The target was an Immunity protein 35 domain-containing protein from the Terrabacteria group. Its binding site consisted mostly of loops, with a hydrophobic stretch and a more polar one.

Target sequence: MTPDNRPAPPLSAREAEQIALRLLARSTEDDGIPRVILGSPVEAGPNWVFFFQGRGYVERGDLAEMLVGNMPIVVPRDGGAPYSLSSQEDTDVQIQRMVHDADR

Starting sequence of the 63-residue minibinder: SKKKEKEYEKLLKIIEKRLRKAFENDEVQLSGPPFFTSLPMSYDEALDLIIELLDEKFEKEEE

This is the structural model for those sequences.
């Protein structure tokens, strides 16, 4: 097998969104609450960040489908493994740190 | 409004259970609408915000 060491192009917002949607579908399997991504993807330095909420809450105001503890999903633009933002720190602080660190 | 009072209590029960599960999983922030930006908070602080939201939604129905 010949390794391909050519750098892959960064993920577009659309490509990252599809990854986030697949992760959200797994969460829906756990609790039965369909999810939607909120607004435009946030480009935070090397990462795409996706906020989301329960679809029924967003579309119908159905409080029974309102999520709590729904930490945004981070999709690295280089194709690395997605993860959730930490619940132990303000989401805005975490995003600004990603932006700031990319300038180094 | 007795129907609405039952709906309020049902929703509070559902959301409070969801909040307890989030704290058990160390997911201690409320993020996204209506909680567009959040900080780590205690269970009681989070519950107070949820109650505020429910009260606002049902406020006109209790007059």
């Amino acid at each position: 097998m010949t390794p391909d060491n050519r750098p892959a192009p960064p993920l577009s917002a659309r490509e990252a969104e599809q990854i986030a949607l697949r992760l959200l579908a797994r969460s829906t399997e756990d609790d039965g609450i369909p999810r939607v991504i909120l607004g435009s993807p946030v480009e935070a330095g090397p990462n795409w960040v996706f906020f989301f909420q329960g679809r029924g809450y967003v579309e119908r105001g159905d409080l029974a489908e309102m999520l709590v503890g729904n930490m945004p999903i981070v999709v690295p633009r280089d194709g690395g493994a997605p993860y959730s933002l930490s619940s132990q720190e303000d989401t805005d602080v975490q995003i600004q740190r990603m932006v700031h660190d990319a300038d180094r | 409004s007795k129907k609405k009072e039952k709906e309020y209590e049902k929703l509070l029960k559902i959301i409070e259970k969801r909040l307890r599960k989030a704290f058990e999983n160390d997911e201690v922030q409320l993020s996204g609408p209506p909680f567009f930006t959040s900080l780590p908070m205690s269970y009681d602080e989070a519950l107070d915000l949820i109650i505020e939201l429910l009260d606002e939604k049902f406020e006109k129905e209790e007059e």

Initially, the binder's two helices met the target's L63, A64, M66 and V68, while the long loop between them reached target residues including N70 and S87 to D90. Nothing was measured in a laboratory: all structures were computed, and each effect was judged from the predicted interface. Each mutant was made from, and compared with, the best design so far, termed the baseline.

The sequence containing R to F at position 18 and P to T at position 40 was predicted to bind far more loosely. In the first helix, R18 had hydrogen-bonded to the backbone of target A64 and M66 and rested against V68, while the loop residue P40 had met target Q88 and E89. Phenylalanine cannot supply those bonds, but the mutant could not be placed reliably, and neither edit was isolated.

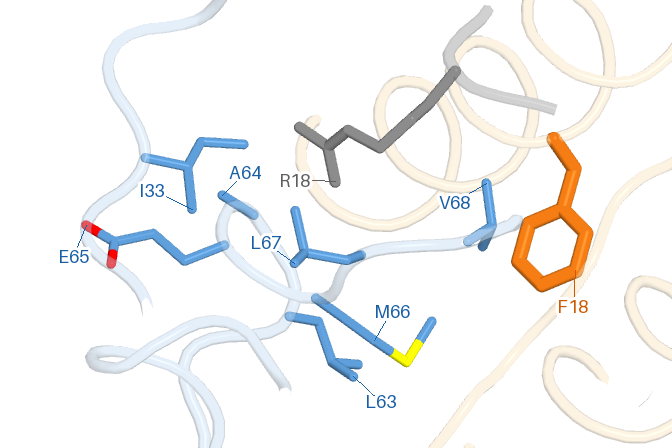
R to F at position 18, laid onto the baseline pose, with the old side chain gray, the new one orange and target residues, including A64, M66 and V68, blue. Dashes in these pictures mark polar contacts in a single prediction; a bond that most other predictions lack is treated as absent in the text.

Changing I to F at position 15 and L to Y at position 54 brought a steep decline in predicted binding. The original residues, one on each helix, had both touched target L63, and I15 had also reached M66. The aromatic rings may have crowded this patch, although no dependable structure emerged to show it.

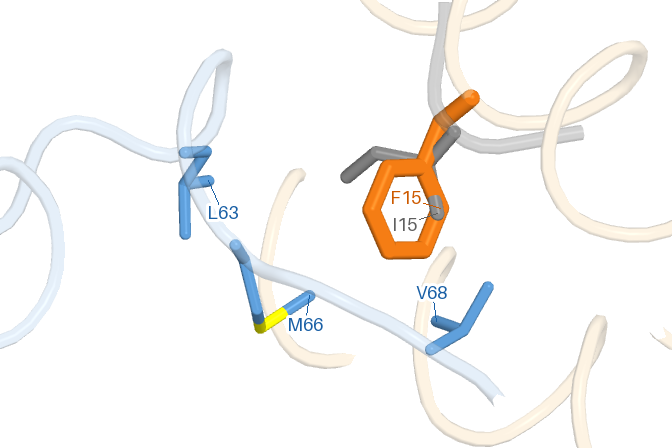
I to F at position 15, with target L63, M66 and V68.

For the mutant with E to N at position 27 and L to K at position 39, predicted affinity was higher. Where E27 had only grazed target S87, N27 hydrogen-bonded to it through its own backbone. K39 lay against target D90 as leucine had, plausibly adding a favorable charge, and binder S38 gained a backbone-to-backbone bond with target T91. Both loop edits were carried forward.

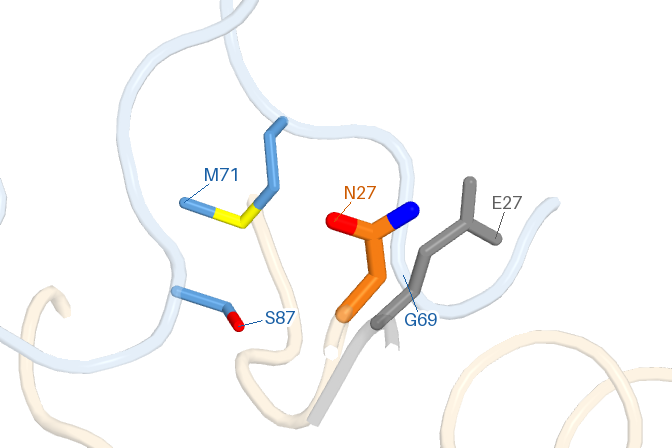
E to N at position 27, with target G69, M71 and S87.

The edits I to R at position 14, L to S at position 19 and L to V at position 53 severely compromised computed affinity. I14 had scarcely reached target A64, whereas L19 and L53 had packed against target V68 and M66, respectively. Shortening both helical leucines probably removed hydrophobic support, but the mutant's placement was too uncertain to confirm this.

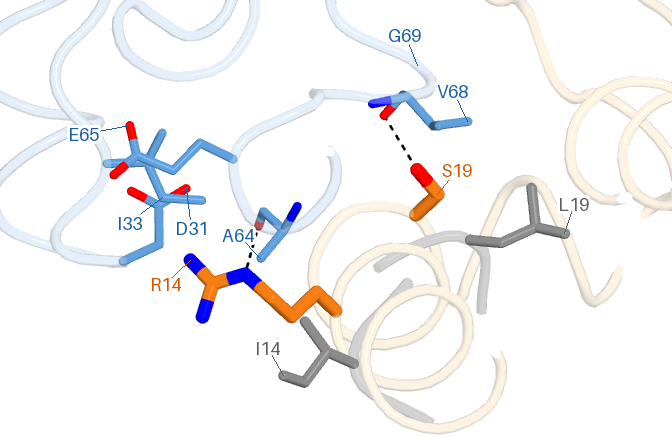
I to R at position 14 and L to S at position 19, with target residues including A64 and V68.

Carrying I to V at position 14 and L to I at position 19, the binder was expected to attach about as firmly as the baseline. V14 gave up a marginal contact with target A64, and I19 still covered target V68. Binder N27 gained a hydrogen bond to target S87, and binder I50 met target M66, without evident benefit. These conservative edits were not retained.

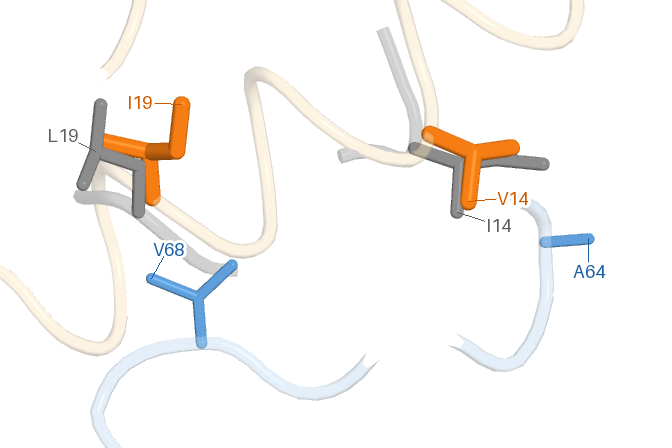
L to I at position 19 and I to V at position 14, with target A64 and V68.

The sequence with D to L at position 26 and N to H at position 27 was modelled as binding much more weakly. These loop positions had hydrogen-bonded to target Q88 and S87, respectively. Bulkier side chains may have fitted this polar surface poorly, though the mutant's contacts could not be established.

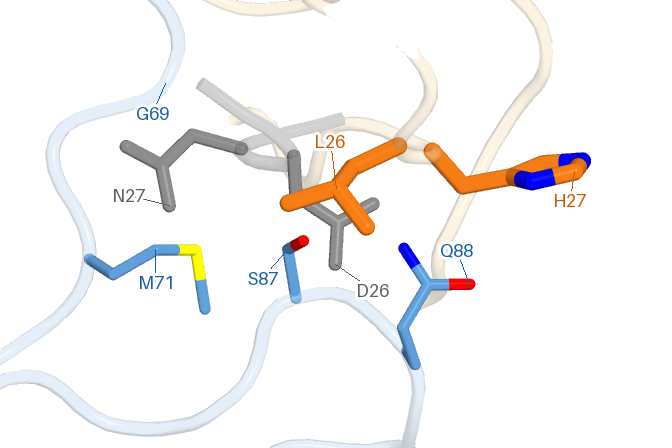
N to H at position 27 and D to L at position 26, laid onto the baseline pose near target S87 and Q88.

When the binder received R to Y at position 18 and P to Y at position 40, predicted binding fell sharply. No trustworthy arrangement was obtained, as with the earlier mutant at these positions. An aromatic ring would be a poor substitute for arginine in bonding to the backbone of target A64 and M66, but the proline beside target Q88 and E89 had again changed too.

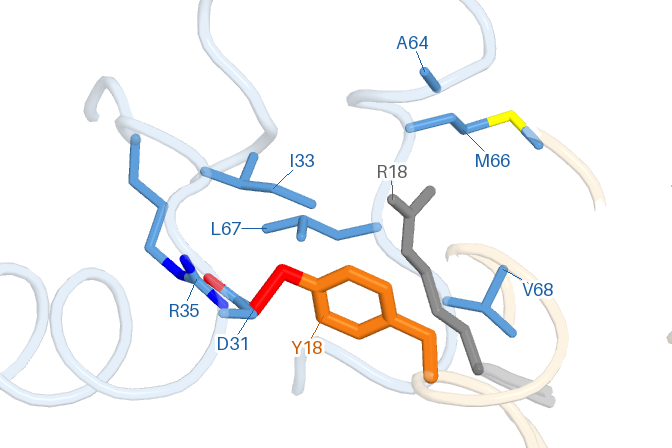
R to Y at position 18, with target residues including A64, M66 and V68.

The mutant combining P to W at position 34, K to Y at position 39 and P to Y at position 40 had lower predicted affinity. W34 preserved the contact with target Y57, but Y39 only brushed target D90, and Y40 kept target Q88 while losing E89. The backbone bond between binder S38 and target T91 also disappeared, suggesting that this end of the loop had loosened.

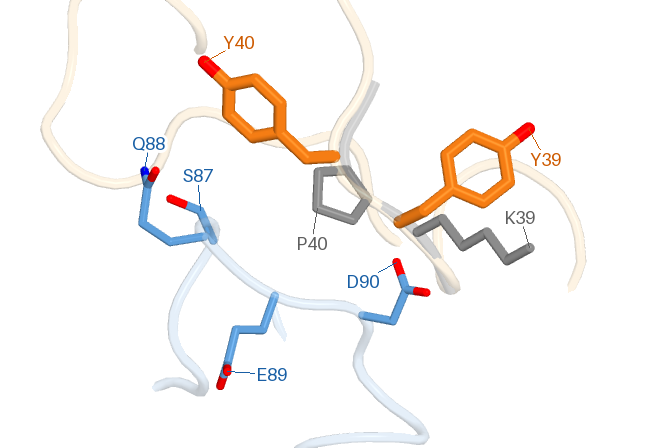
P to Y at position 40 and K to Y at position 39, with target S87 to D90.

Together, P to Y at position 33 and P to K at position 40 left computed affinity about the same. Position 33 remained peripheral, with tyrosine skimming target L38, Q53 and Y57. K40 exchanged proline's packing for a bond from its backbone to target D90, while binder Q29 lost its backbone bond with target G69. Gains and losses may have cancelled, and the baseline stood.

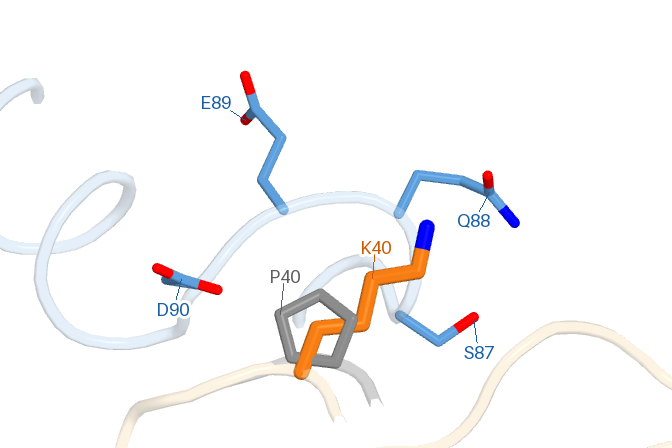
P to K at position 40, with target S87 to D90.

With A to I at position 22 and K to N at position 39, the binder was expected to attach less firmly. In the first helix, I22 reached target G69 as well as V68, while N39 largely withdrew from target D90. Binder Q29 lost its bonds to target G69 and E89, and binder L30 left target V68. Either crowding by isoleucine or the missing positive charge could have contributed.

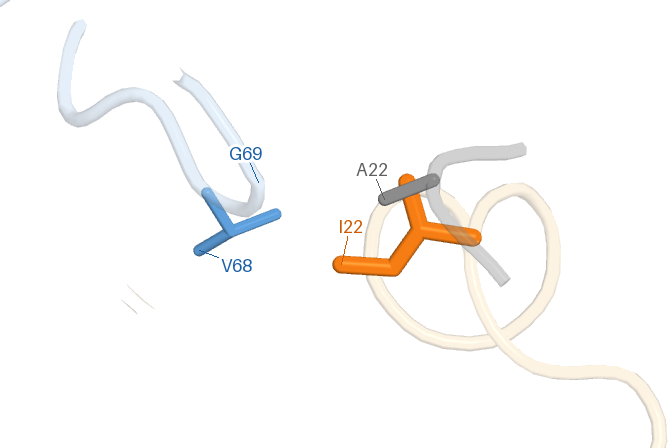
A to I at position 22, with target V68 and G69.

The sequence containing L to I at position 19 and L to G at position 53 was predicted to bind far more loosely. I19 still met target V68, but G53 lost leucine's contact with target M66. Binder I15 also left target L63, although I14 gained contact with target A64. Since I19 had been tolerated earlier, the likelier cause was glycine, which lacks a side chain and tends to destabilize helices.

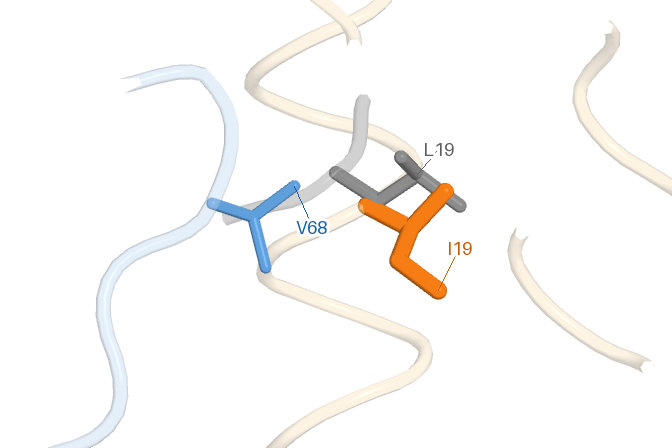
L to I at position 19, with target V68.

Introducing P to I at position 33, P to Y at position 40 and I to Y at position 50 led to a decline in modelled binding. Locally, contacts grew: binder I33 reached target M66, Y40 bonded to the target backbone from S87 to E89, and Y50, in the second helix, bonded to target M66 and packed against it and V68. These gains may have been outweighed elsewhere, as binder I15 left target M66 and S38 lost its backbone bond with target T91.

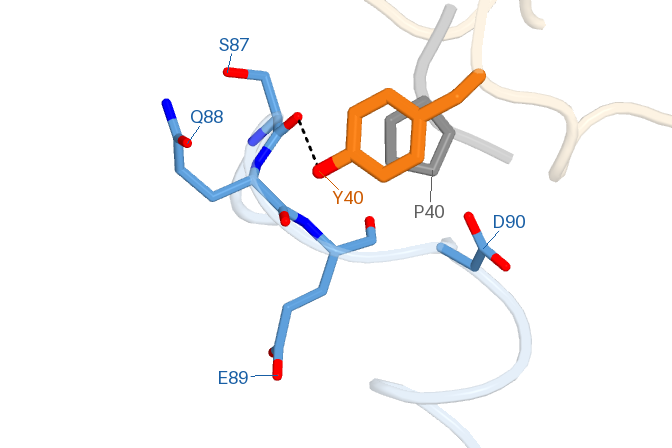
P to Y at position 40, with target S87 to D90.

For the mutant with D to L at position 26 and N to S at position 27, predicted affinity was lower. L26 lost aspartate's bond to target Q88, and binder I15 left target L63. S27, however, bonded to both Q88 and the S87 backbone of the target, which may explain why the loss was milder than when histidine accompanied the same leucine.

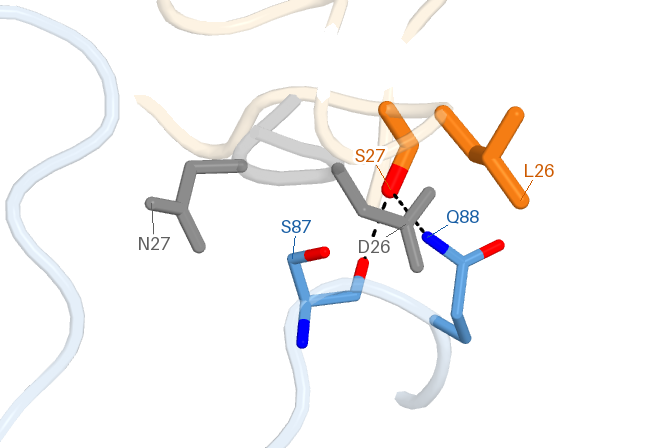
N to S at position 27 and D to L at position 26 near target S87 and Q88, with the old binder laid onto the new pose.

The edits D to I at position 26, N to Q at position 27 and K to T at position 39 greatly reduced computed affinity. The replaced residues had engaged target Q88, S87 and D90, respectively. Disturbing both ends of this polar stretch may have been too much, but the modelled complex was too uncertain to interpret.

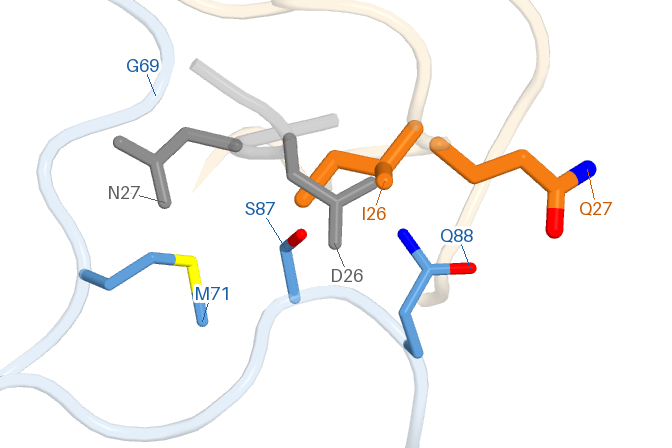
N to Q at position 27 and D to I at position 26, laid onto the baseline pose near target S87 and Q88.

Carrying D to G at position 26, L to I at position 30 and P to L at position 34, the binder was expected to attach more firmly. G26 gave up the bond to target Q88, I30 stayed on target V68, and L34 left target Y57, while binder P33 settled against target Y57 and V58. The contacts alone did not explain the gain, which may have reflected a better-fitting loop conformation. All three edits entered the baseline.

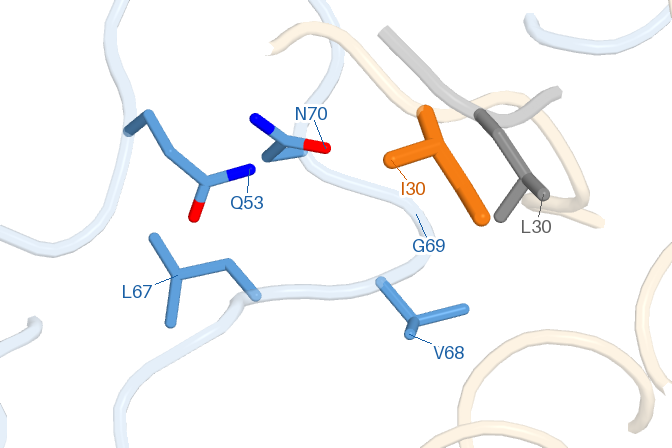
L to I at position 30, with target Q53 and L67 to N70.

The sequence with L to Y at position 19 and F to I at position 36 was modelled as binding much more weakly. Both positions kept their target partners, V68 and F51 respectively, and binder T37 gained a bond to target D92, but I15 lost target M66. So large a loss was not obvious from these contacts, and the altered side-chain sizes may have disturbed the binder's own packing.

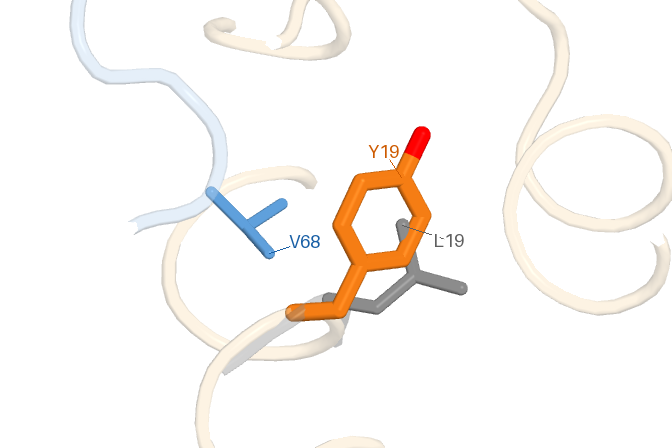
L to Y at position 19, with target V68.

Changing N to R at position 27 and S to K at position 38 produced a decline in predicted binding. R27 preserved the backbone bond to target S87. In contrast, S38 had bonded to target T91 and D92, and K38 only skirted them. Lysine's charge apparently did not compensate, despite the nearby aspartates, although the two edits were not separated.

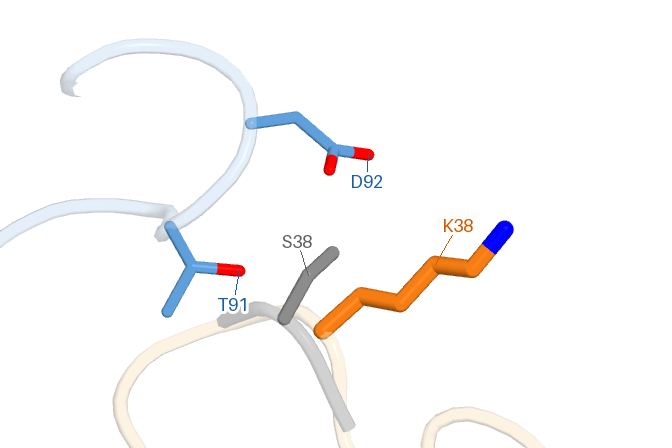
S to K at position 38, with target T91 and D92.

The edits I to L at position 15 and S to T at position 31 boosted predicted affinity. L15 kept target M66 while releasing L63. T31 retained serine's backbone bonds to target Q53 and N70 and added a bond to the N70 backbone, perhaps because branching oriented its hydroxyl. Binder Q29 gained packing against target S87 as N27 lost its bond there. Both edits were kept, with their separate contributions unresolved.

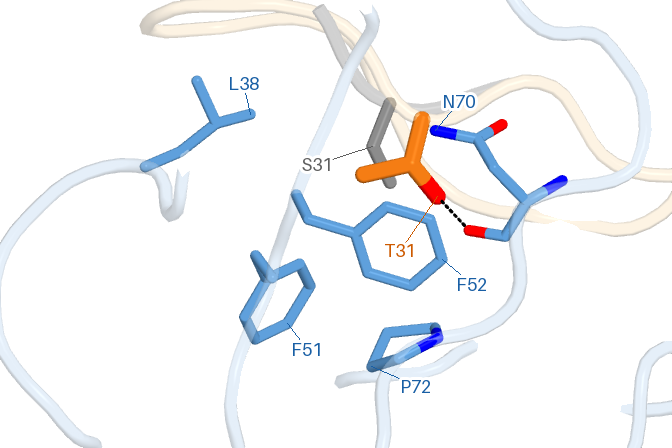
S to T at position 31, with target L38, F51, F52, N70 and P72.

This mutant was the best design overall and was predicted to bind far better than the start, from which it differed by L15, G26, N27, I30, T31, L34 and K39.

Final sequence: SKKKEKEYEKLLKILEKRLRKAFENGNVQITGPLFFTSKPMSYDEALDLIIELLDEKFEKEEE

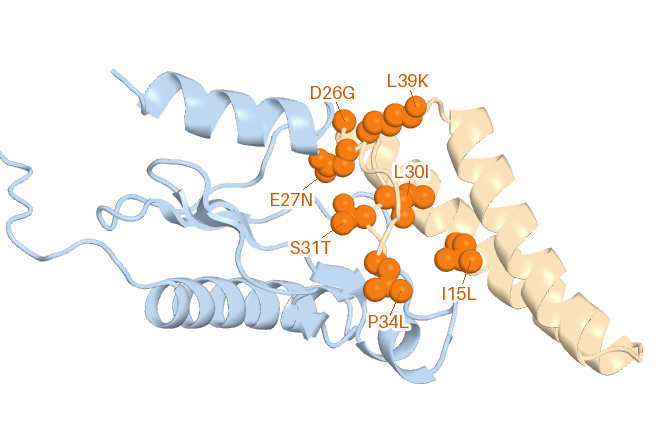
The final complex, with the target pale blue, the binder pale orange and side chains that differ from the start as orange spheres.

Taken together, the predictions favored aliphatic side chains over the target's L63, A64, M66 and V68: leucine at binder positions 11, 15, 53 and 54, leucine or isoleucine at 19 and 30, and a small alanine at 22, with R18 bonding to the target backbone. In the binder's loop, they favored Q29 and T31 as hydrogen-bonding partners for target G69 and N70, glycine at 26 and asparagine at 27 near target S87, serine at 38 against target T91, and lysine at 39 beside target D90, followed by proline or possibly lysine.

Because edits came in groups, the features to avoid were inferred from patterns. Mutants had weaker predicted binding when they carried aromatic residues at binder positions 15, 18, 19, 40 or 54, a shortened side chain at 53, a bulky hydrophobic residue at 26, or an uncharged replacement for K39. Added contacts brought no predicted benefit when the packing on target M66 or the backbone bond to target T91 was lost in exchange.